# Swapping side chains on a minibinder for an ABM domain

The surface this binder covered was mostly a face of β-strands, rich in aliphatic and aromatic side chains and bordered by a helical stretch near the C-terminus. It belongs to an ABM domain-containing protein from the Terrabacteria group. The binder was a 75-residue minibinder. All structures and binding effects here were inferred by computation, and none was observed in an experiment.

Target sequence: MLHVRFQRVRPDKVERLRAWMTELAGRADEVRETFAQEGVHAEKAWLIHTADGVVLAYALIVDDIDAAFAAHRASTLPIDHEHAAVMQEIDGGPLDVEQIWEMLAKE

Starting binder: SVTTLAFRKEDEGMYRVAREIIEFAGAAAVRRLRRAGLEEEAEEAARRYRERVSRLEEQRRSASDGDVVRAVIVD

Modelled complex:
Amino acid sequence: MLHVRFQRVRPDKVERLRAWMTELAGRADEVRETFAQEGVHAEKAWLIHTADGVVLAYALIVDDIDAAFAAHRASTLPIDHEHAAVMQEIDGGPLDVEQIWEMLAKE
Amino acid sequence: SVTTLAFRKEDEGMYRVAREIIEFAGAAAVRRLRRAGLEEEAEEAARRYRERVSRLEEQRRSASDGDVVRAVIVD
Repeated sequence: MLHVRFQRVRPDKVERLRAWMTELAGRADEVRETFAQEGVHAEKAWLIHTADGVVLAYALIVDDIDAAFAAHRASTLPIDHEHAAVMQEIDGGPLDVEQIWEMLAKE
Repeated sequence: SVTTLAFRKEDEGMYRVAREIIEFAGAAAVRRLRRAGLEEEAEEAARRYRERVSRLEEQRRSASDGDVVRAVIVD
């Protein structure tokens, strides 16, 4: 299952986010551990520099996104607590995003 | 299910991210199928995701500034 999210990044926190992503790259074993708990198989993230500010986009290949969120909330791993704190610190609020179409195959 | 990302034609950052998301999803699908020994299914998945990238590129090429471009991002 592909899950994609977008959020604004506070302009004065972009470098905080870059520093955190660099730190995550050096903690690969911990990242693999939390991915296993969450059922995440891959993640990729981007900063999008727009005229209206900076947007964080990220994509997950995940078994069940609701279960992944629940596992993250219940996690006792320090990396997950640190990640949650960074995400709260850098959060610039939601994008004005409109879903204009969705169709599910029933059969 | 089908997921669509919509953005203005002139937003090059959004276009690049939309294309890279399609490519990321395609690579993950192909890897999963190949690890399962399902080579024909993997080749079909690769073709399907390439076609989506091609469709996005054609739509962007033919659009005018201010037009909304729609990237189909699929599971």

At the start, the binder's first helix lay across the sheet, with M14, V17, E20, I21, F24, A25 and A28 facing it. Its first strand met target F6, W101 and L104, and V2 made a backbone hydrogen bond with target M103.

A script chose the swaps. Each mutant was built on and compared with the parent sequence, meaning the top-ranked design at that point. Target residues are always labelled as such, and all others are the binder's.

## The helix over the sheet

The mutant F24N/I73Q ranked worse than the parent sequence, and the model could not place it reliably. F24 had rested on target L2, A42, E43, K44, A59 and I61, while I73, in the second strand, had grazed target L2. Both swaps put a polar amide in place of a hydrophobic group, which probably suited this surface poorly.

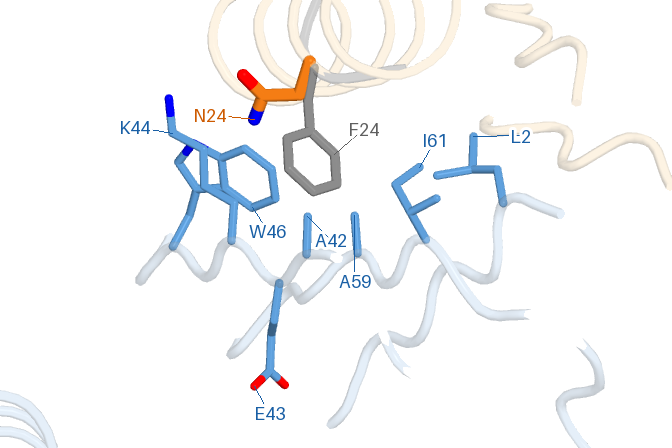
F24N laid onto the earlier pose near target L2, K44, A59 and I61, with the old side chain gray, the new one orange and target residues blue. Dashes in these pictures mark polar contacts in a single prediction; the text goes by what most predictions agree on, which may be fewer bonds.

F24I/A25K was predicted to destabilize the complex, and its binding mode was uncertain. Isoleucine is hydrophobic, but shorter than phenylalanine and without its flat face. Lysine brought a long, charged chain to where A25 had sat against target L2. Either could have been responsible.

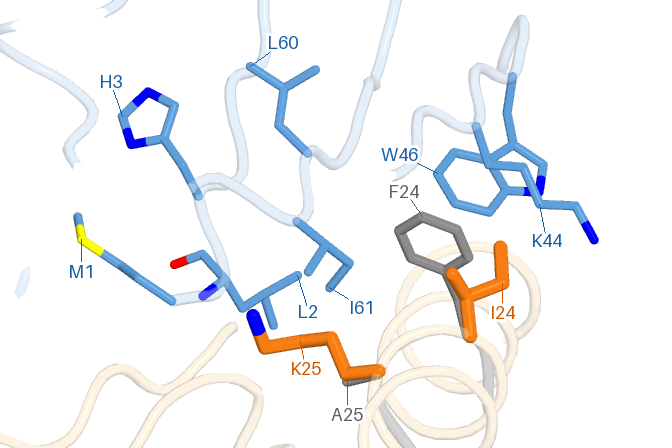
F24I/A25K laid onto the earlier pose, near target L2, K44, W46 and I61.

G13I/F24E ranked worse and gave no dependable placement. G13 had only brushed target I48, so isoleucine added bulk at the margin of the helix contact. Glutamate at 24 would have faced target K44, but also target E43 and several nonpolar side chains, where shedding water from a charge is costly.

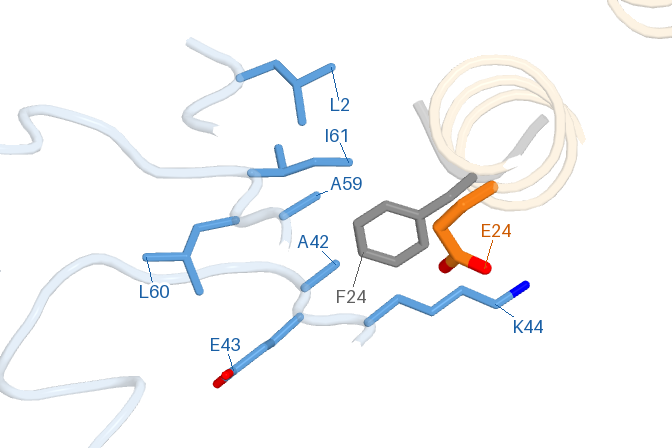
F24E with target L2, E43, K44, A59 and I61.

For E20R/F24H/V74S the prediction was a less stable complex, again with an unresolved pose. E20 had lain against target W46 and hydrogen-bonded to it, and arginine cannot accept a hydrogen bond as a carboxylate does. Histidine kept a ring at 24, though a smaller and more polar one, and serine replaced a valine that had lightly touched target L2. The three effects could not be separated.

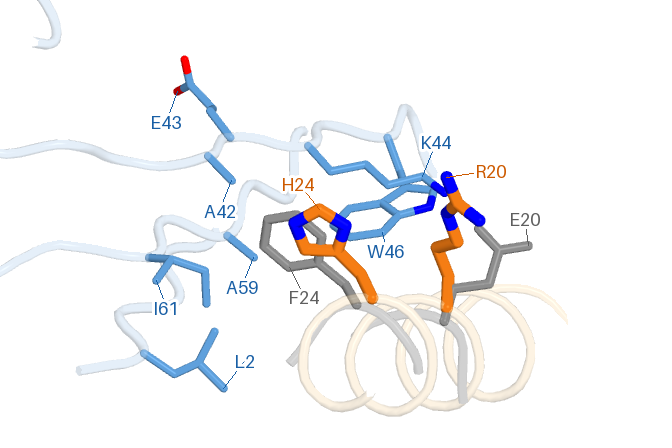
F24H and E20R laid onto the earlier pose, near target L2, K44, W46 and I61.

## The first strand and nearby positions

T4V/M14F ranked far better and became the parent sequence. T4, in the first strand, had made no lasting contact, whereas valine settled against target I100. Early in the helix, M14 had met only target I48, but phenylalanine reached target F6, I48, T50, V55 and L95. The pose shifted, and S1 picked up target E102. The ring apparently filled an underused hydrophobic patch, although the gain belongs to the pair.

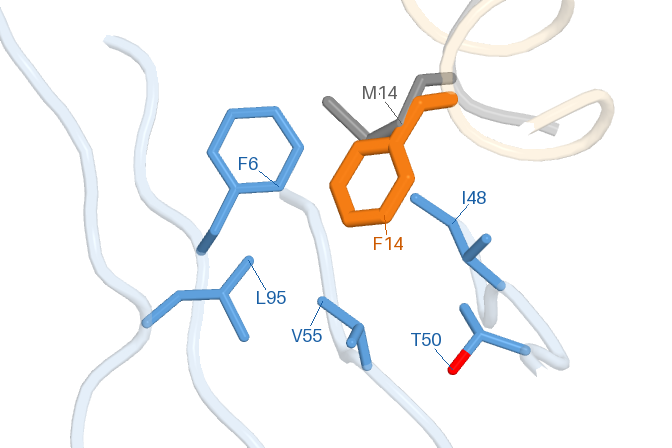
M14F with target F6, I48, T50, V55 and L95.

L5M/F24W/A25L was predicted to destabilize the complex. Methionine kept the contact of L5 with target F6. Tryptophan held most of the F24 site but lost target L2, while L25 touched target L2 and I61. I21 gained target L2 and A59, and A28 came away from target I61. The two larger helix residues may have changed how the helix sat, trading contacts without improving the fit.

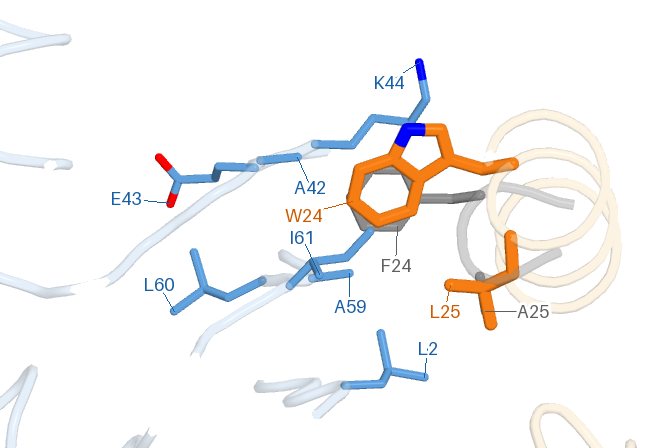
F24W/A25L with target L2, A42, K44, A59 and I61.

With L5I/A6P the complex was predicted to be more stable, so both swaps were carried forward. Isoleucine met target F6 as leucine had, and position 6 had no persistent contact before or after. The pose moved, however. T3 gained target V4, I73 settled against target L2, and D75 hydrogen-bonded to the backbone of target L2. S1 lost target E102, V2 lost target W101, and V74 lost target L2. A β-branched residue and a proline both restrict the backbone, so they may have acted by reshaping the strand.

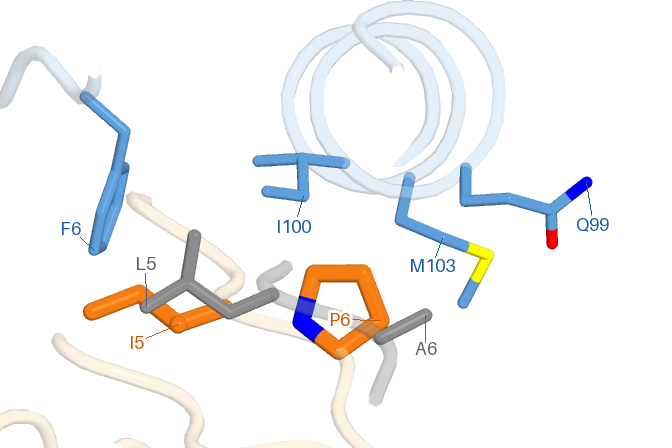
L5I/A6P with target F6, Q99, I100 and M103.

T3V/D11N/R55A ranked worse. Valine at 3 added target L2 to the existing contact with target V4, and N11, in a loop, formed a new hydrogen bond to target E107. Position 55, in the second helix, stayed off the interface. Meanwhile F14 lost target L95, which may have mattered more than the additions.

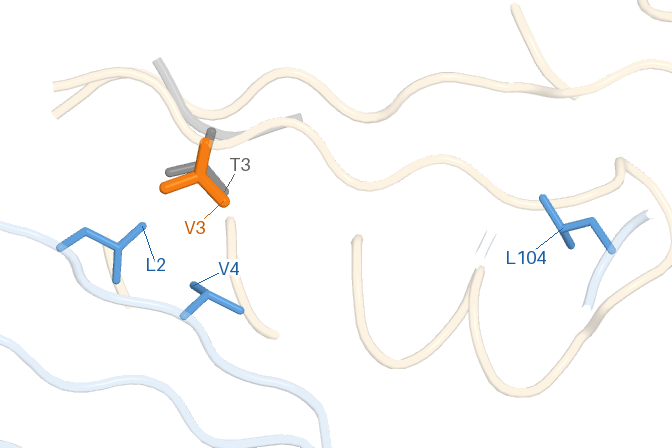
T3V with target L2, V4 and L104.

V4I/I5L/V17F was predicted to destabilize the complex strongly. V17 had sat on target W46 and I48, and phenylalanine extended that to target F6 and A57. The pose shifted: position 4 went from grazing target I100 to grazing target L104 and E107, and position 5 left target F6 for a faint contact with target L104. V74 regained target L2, but T3 lost target V4, and F14 lost target F6 and L95. Plausibly the new ring competed with I5 and F14 for the space around target F6.

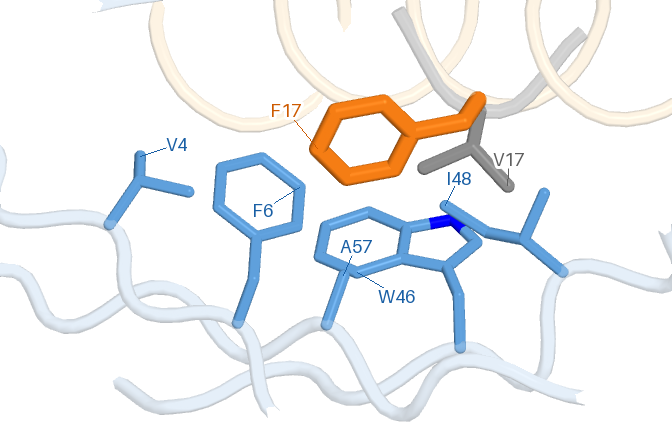
V17F with target V4, F6, W46, I48 and A57.

D11N/V68I ranked far worse. Neither the loop position nor position 68, in the second strand, held a contact with the target before or after. One swap removed a negative charge and the other added a carbon, and the contacts do not explain so large a drop.

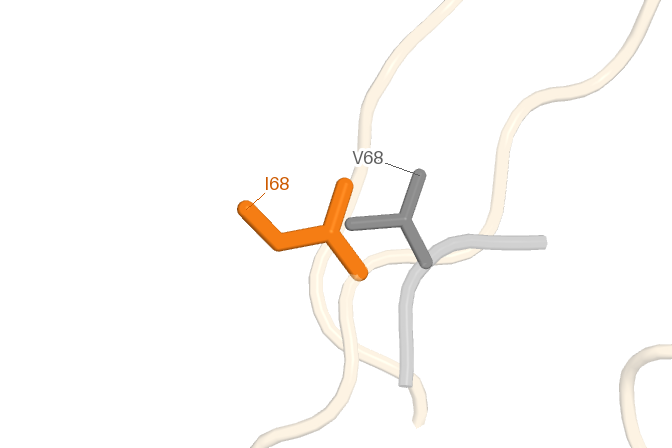
V68I, with no target residue close enough to be drawn.

A less stable complex was predicted for P6L/R31H/I73V. Leucine at 6 found no partner, histidine gave up the slight touch of R31 on target A42, and valine at 73 still reached target L2. T3 lost target V4, a contact that had arrived with L5I/A6P. That fits a role for proline in positioning the strand, without proving one.

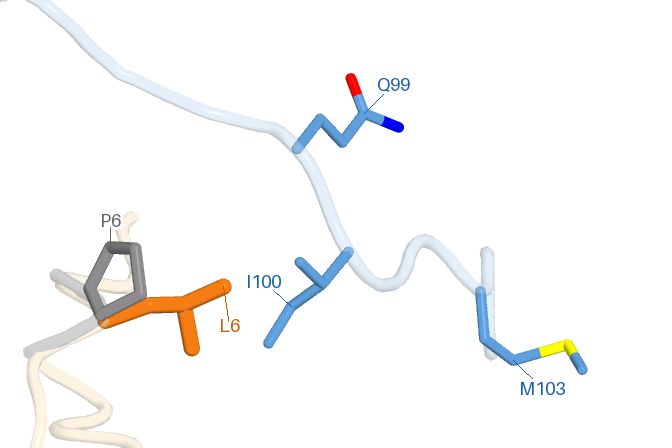
P6L with target Q99, I100 and M103.

## The strands and the ends of the helix contact

A28K/D75V ranked worse than the parent sequence. Lysine kept the contact of A28 with target I61 and added target A42, but neighbouring F24 lost target L2. At the binder's C-terminus, valine still lay against target M1 and L2, but the hydrogen bond from D75 to the target L2 backbone was gone. Either loss could account for the result.

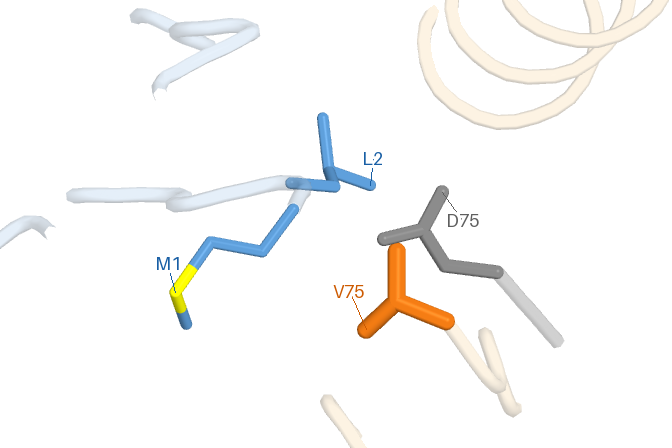
D75V with target M1 and L2.

I5F/E51F was predicted to destabilize the complex. Phenylalanine at 5 met target F6 just as isoleucine had, so the aromatic pairing brought no new partner, and T3 lost target V4. Position 51, in the second helix, remained away from the target, where an extra hydrophobic ring had little to offer binding.

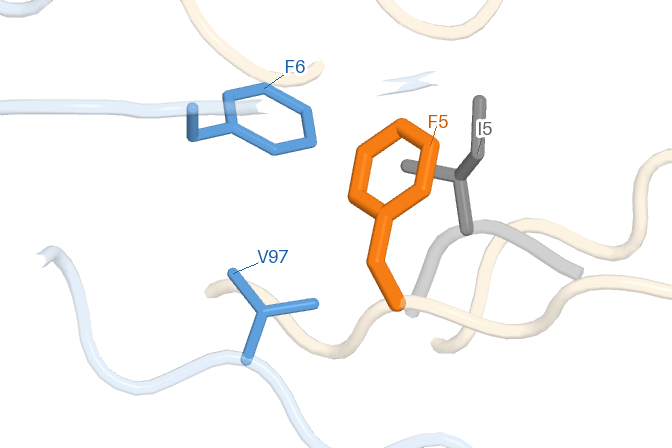
I5F with target F6 and V97.

V4L/F14V/A28E ranked far worse. F14 had spanned target F6, I48, V55 and L95, whereas valine reached only target I48. Leucine at 4 pressed more firmly on target I100, and glutamate at 28 met target A42 and I61. In the shifted pose V2 regained target W101, but T3 lost target V4 and F24 lost target L2. Emptying the patch around position 14 was the likeliest main cost. As with A28K, a long residue at 28 also coincided with a reduced F24 contact.

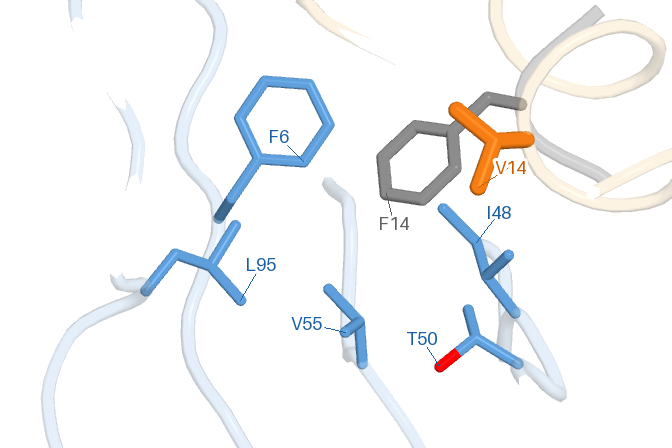
F14V with target F6, I48, T50, V55 and L95.

The pair V4L/I73V was predicted to make the complex less stable. Leucine again turned a light touch on target I100 into a full contact, and valine at 73 stayed on target L2. No lost contact explains the outcome, though the shorter side chain may have covered target L2 less well, or leucine may have suited the strand less than valine.

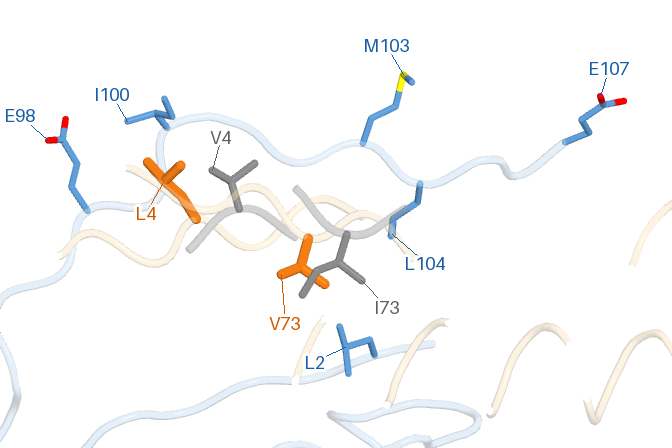
V4L/I73V with target L2, I100, M103 and L104.

## The helix around target W46

E20V/I21M ranked far worse, and no trustworthy pose emerged. Valine has no side-chain group to maintain the hydrogen bond of E20 with target W46. Methionine put a longer, more flexible chain where I21 had fitted against target V4 and W46. Both swaps thus altered the binder's hold on the same tryptophan.

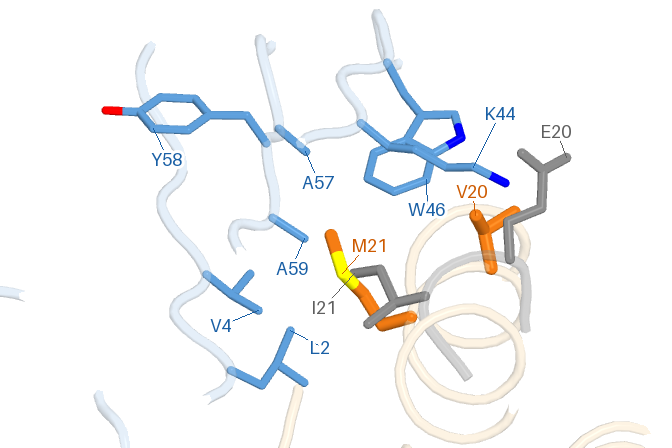
I21M and E20V with target L2, V4, K44, W46 and A59.

A large destabilization was predicted for F14L/E20R, whose position on the target was also left uncertain. Leucine is hydrophobic but offers less surface than the ring that had reached from target F6 to target L95. Arginine again removed the carboxylate beside target W46. Every mutant lacking E20 failed to settle into a clear pose, although each carried other swaps too.

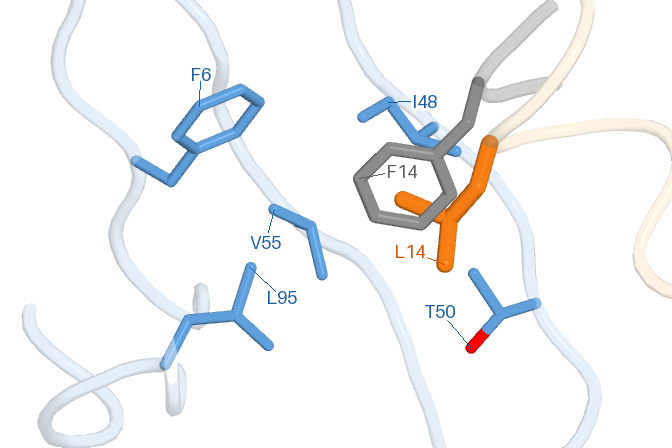
F14L with target F6, I48, T50, V55 and L95.

I5L/I21M ranked worse. Leucine kept target F6, methionine added target F6 to its contacts with target V4 and W46, and D75 gained a hydrogen bond to the backbone of target M1. The contacts offer no reason for the decline, though both swaps gave up a conformationally restricted isoleucine. Since I21M docked clearly here, the earlier failure of E20V/I21M to do so points more toward E20V.

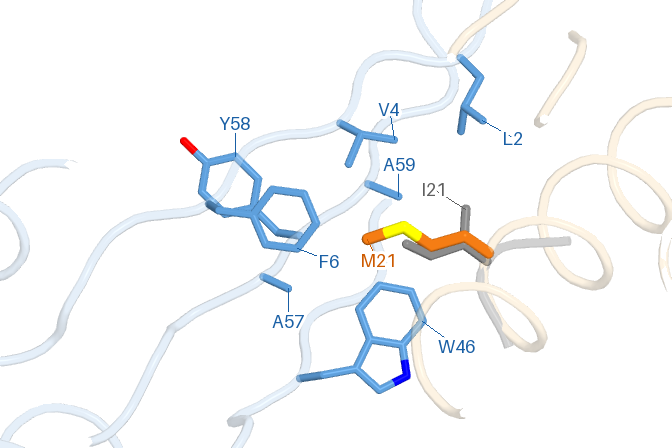
I21M with target V4, F6, W46 and A59.

## The loop, second helix and second strand

D11N/R52Q/V68I was predicted to stabilize the complex and replaced the parent sequence. N11 and Q52, the latter in the second helix, made no sustained contact with the target. I68 now just reached target L104, and I21 gained target A59. D11N/V68I had ranked far worse on the same parent sequence, so R52Q made the difference in this background. The contacts do not show how, and an effect on the binder's own fold or charge balance is only a guess.

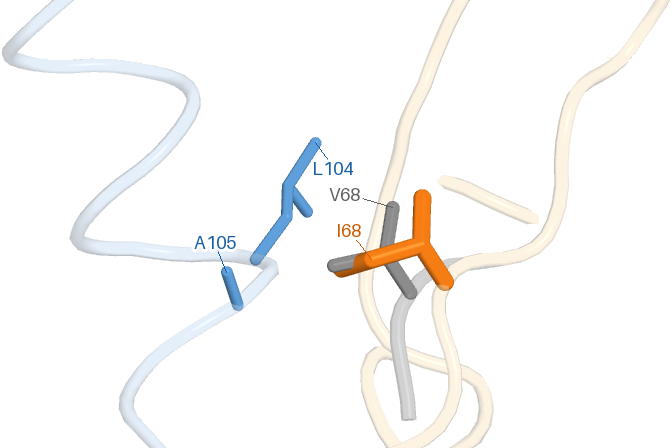
V68I with target L104 and A105.

## What the target wants from a binder

The best design overall carried T4V/L5I/A6P/D11N/M14F/R52Q/V68I. It ranked far better than the starting binder, and its interface was predicted with confidence.

Final binder: SVTVIPFRKENEGFYRVAREIIEFAGAAAVRRLRRAGLEEEAEEAARRYREQVSRLEEQRRSASDGDIVRAVIVD

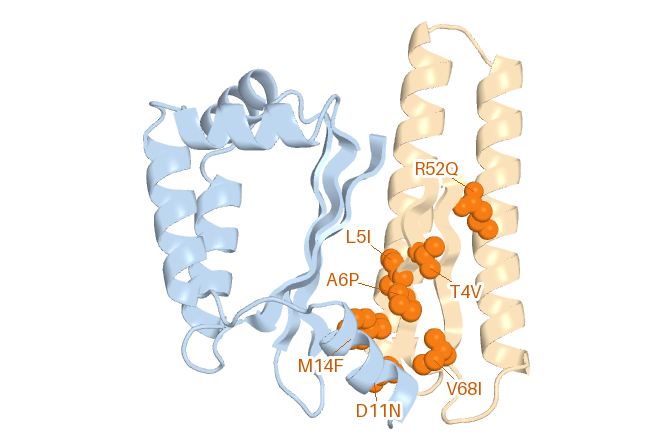
The whole final complex, with the target pale blue, the binder pale orange and side chains that differ from the start as orange spheres.

The predictions favored a helix with a phenylalanine near each end of its contact: F14 against target F6, I48 and L95, and F24 across target L2, A42, E43, K44, A59 and I61. Between them they favored compact, branched side chains, with V17 on target W46 and I48 and I21 on target L2, V4, W46 and A59. E20 supplied a hydrogen bond to target W46. Small alanines at 25 and 28 sufficed against target L2 and I61.

In the strands, the favored arrangement had T3 on target V4, valine at 4, and I5 on target F6 followed by proline. I73 covered target L2, and D75 hydrogen-bonded to that residue's backbone.

The predictions argued against shrinking F14, replacing F24 with anything tried, removing the carboxylates at 20 and 75, or enlarging positions 17, 21, 25 and 28. Because the swaps came in groups, these are patterns across mutants and not single-residue effects. Added contacts often accompanied a worse ranking, so a larger side chain was a poor bet unless it had room to fill and left its neighbours' contacts intact.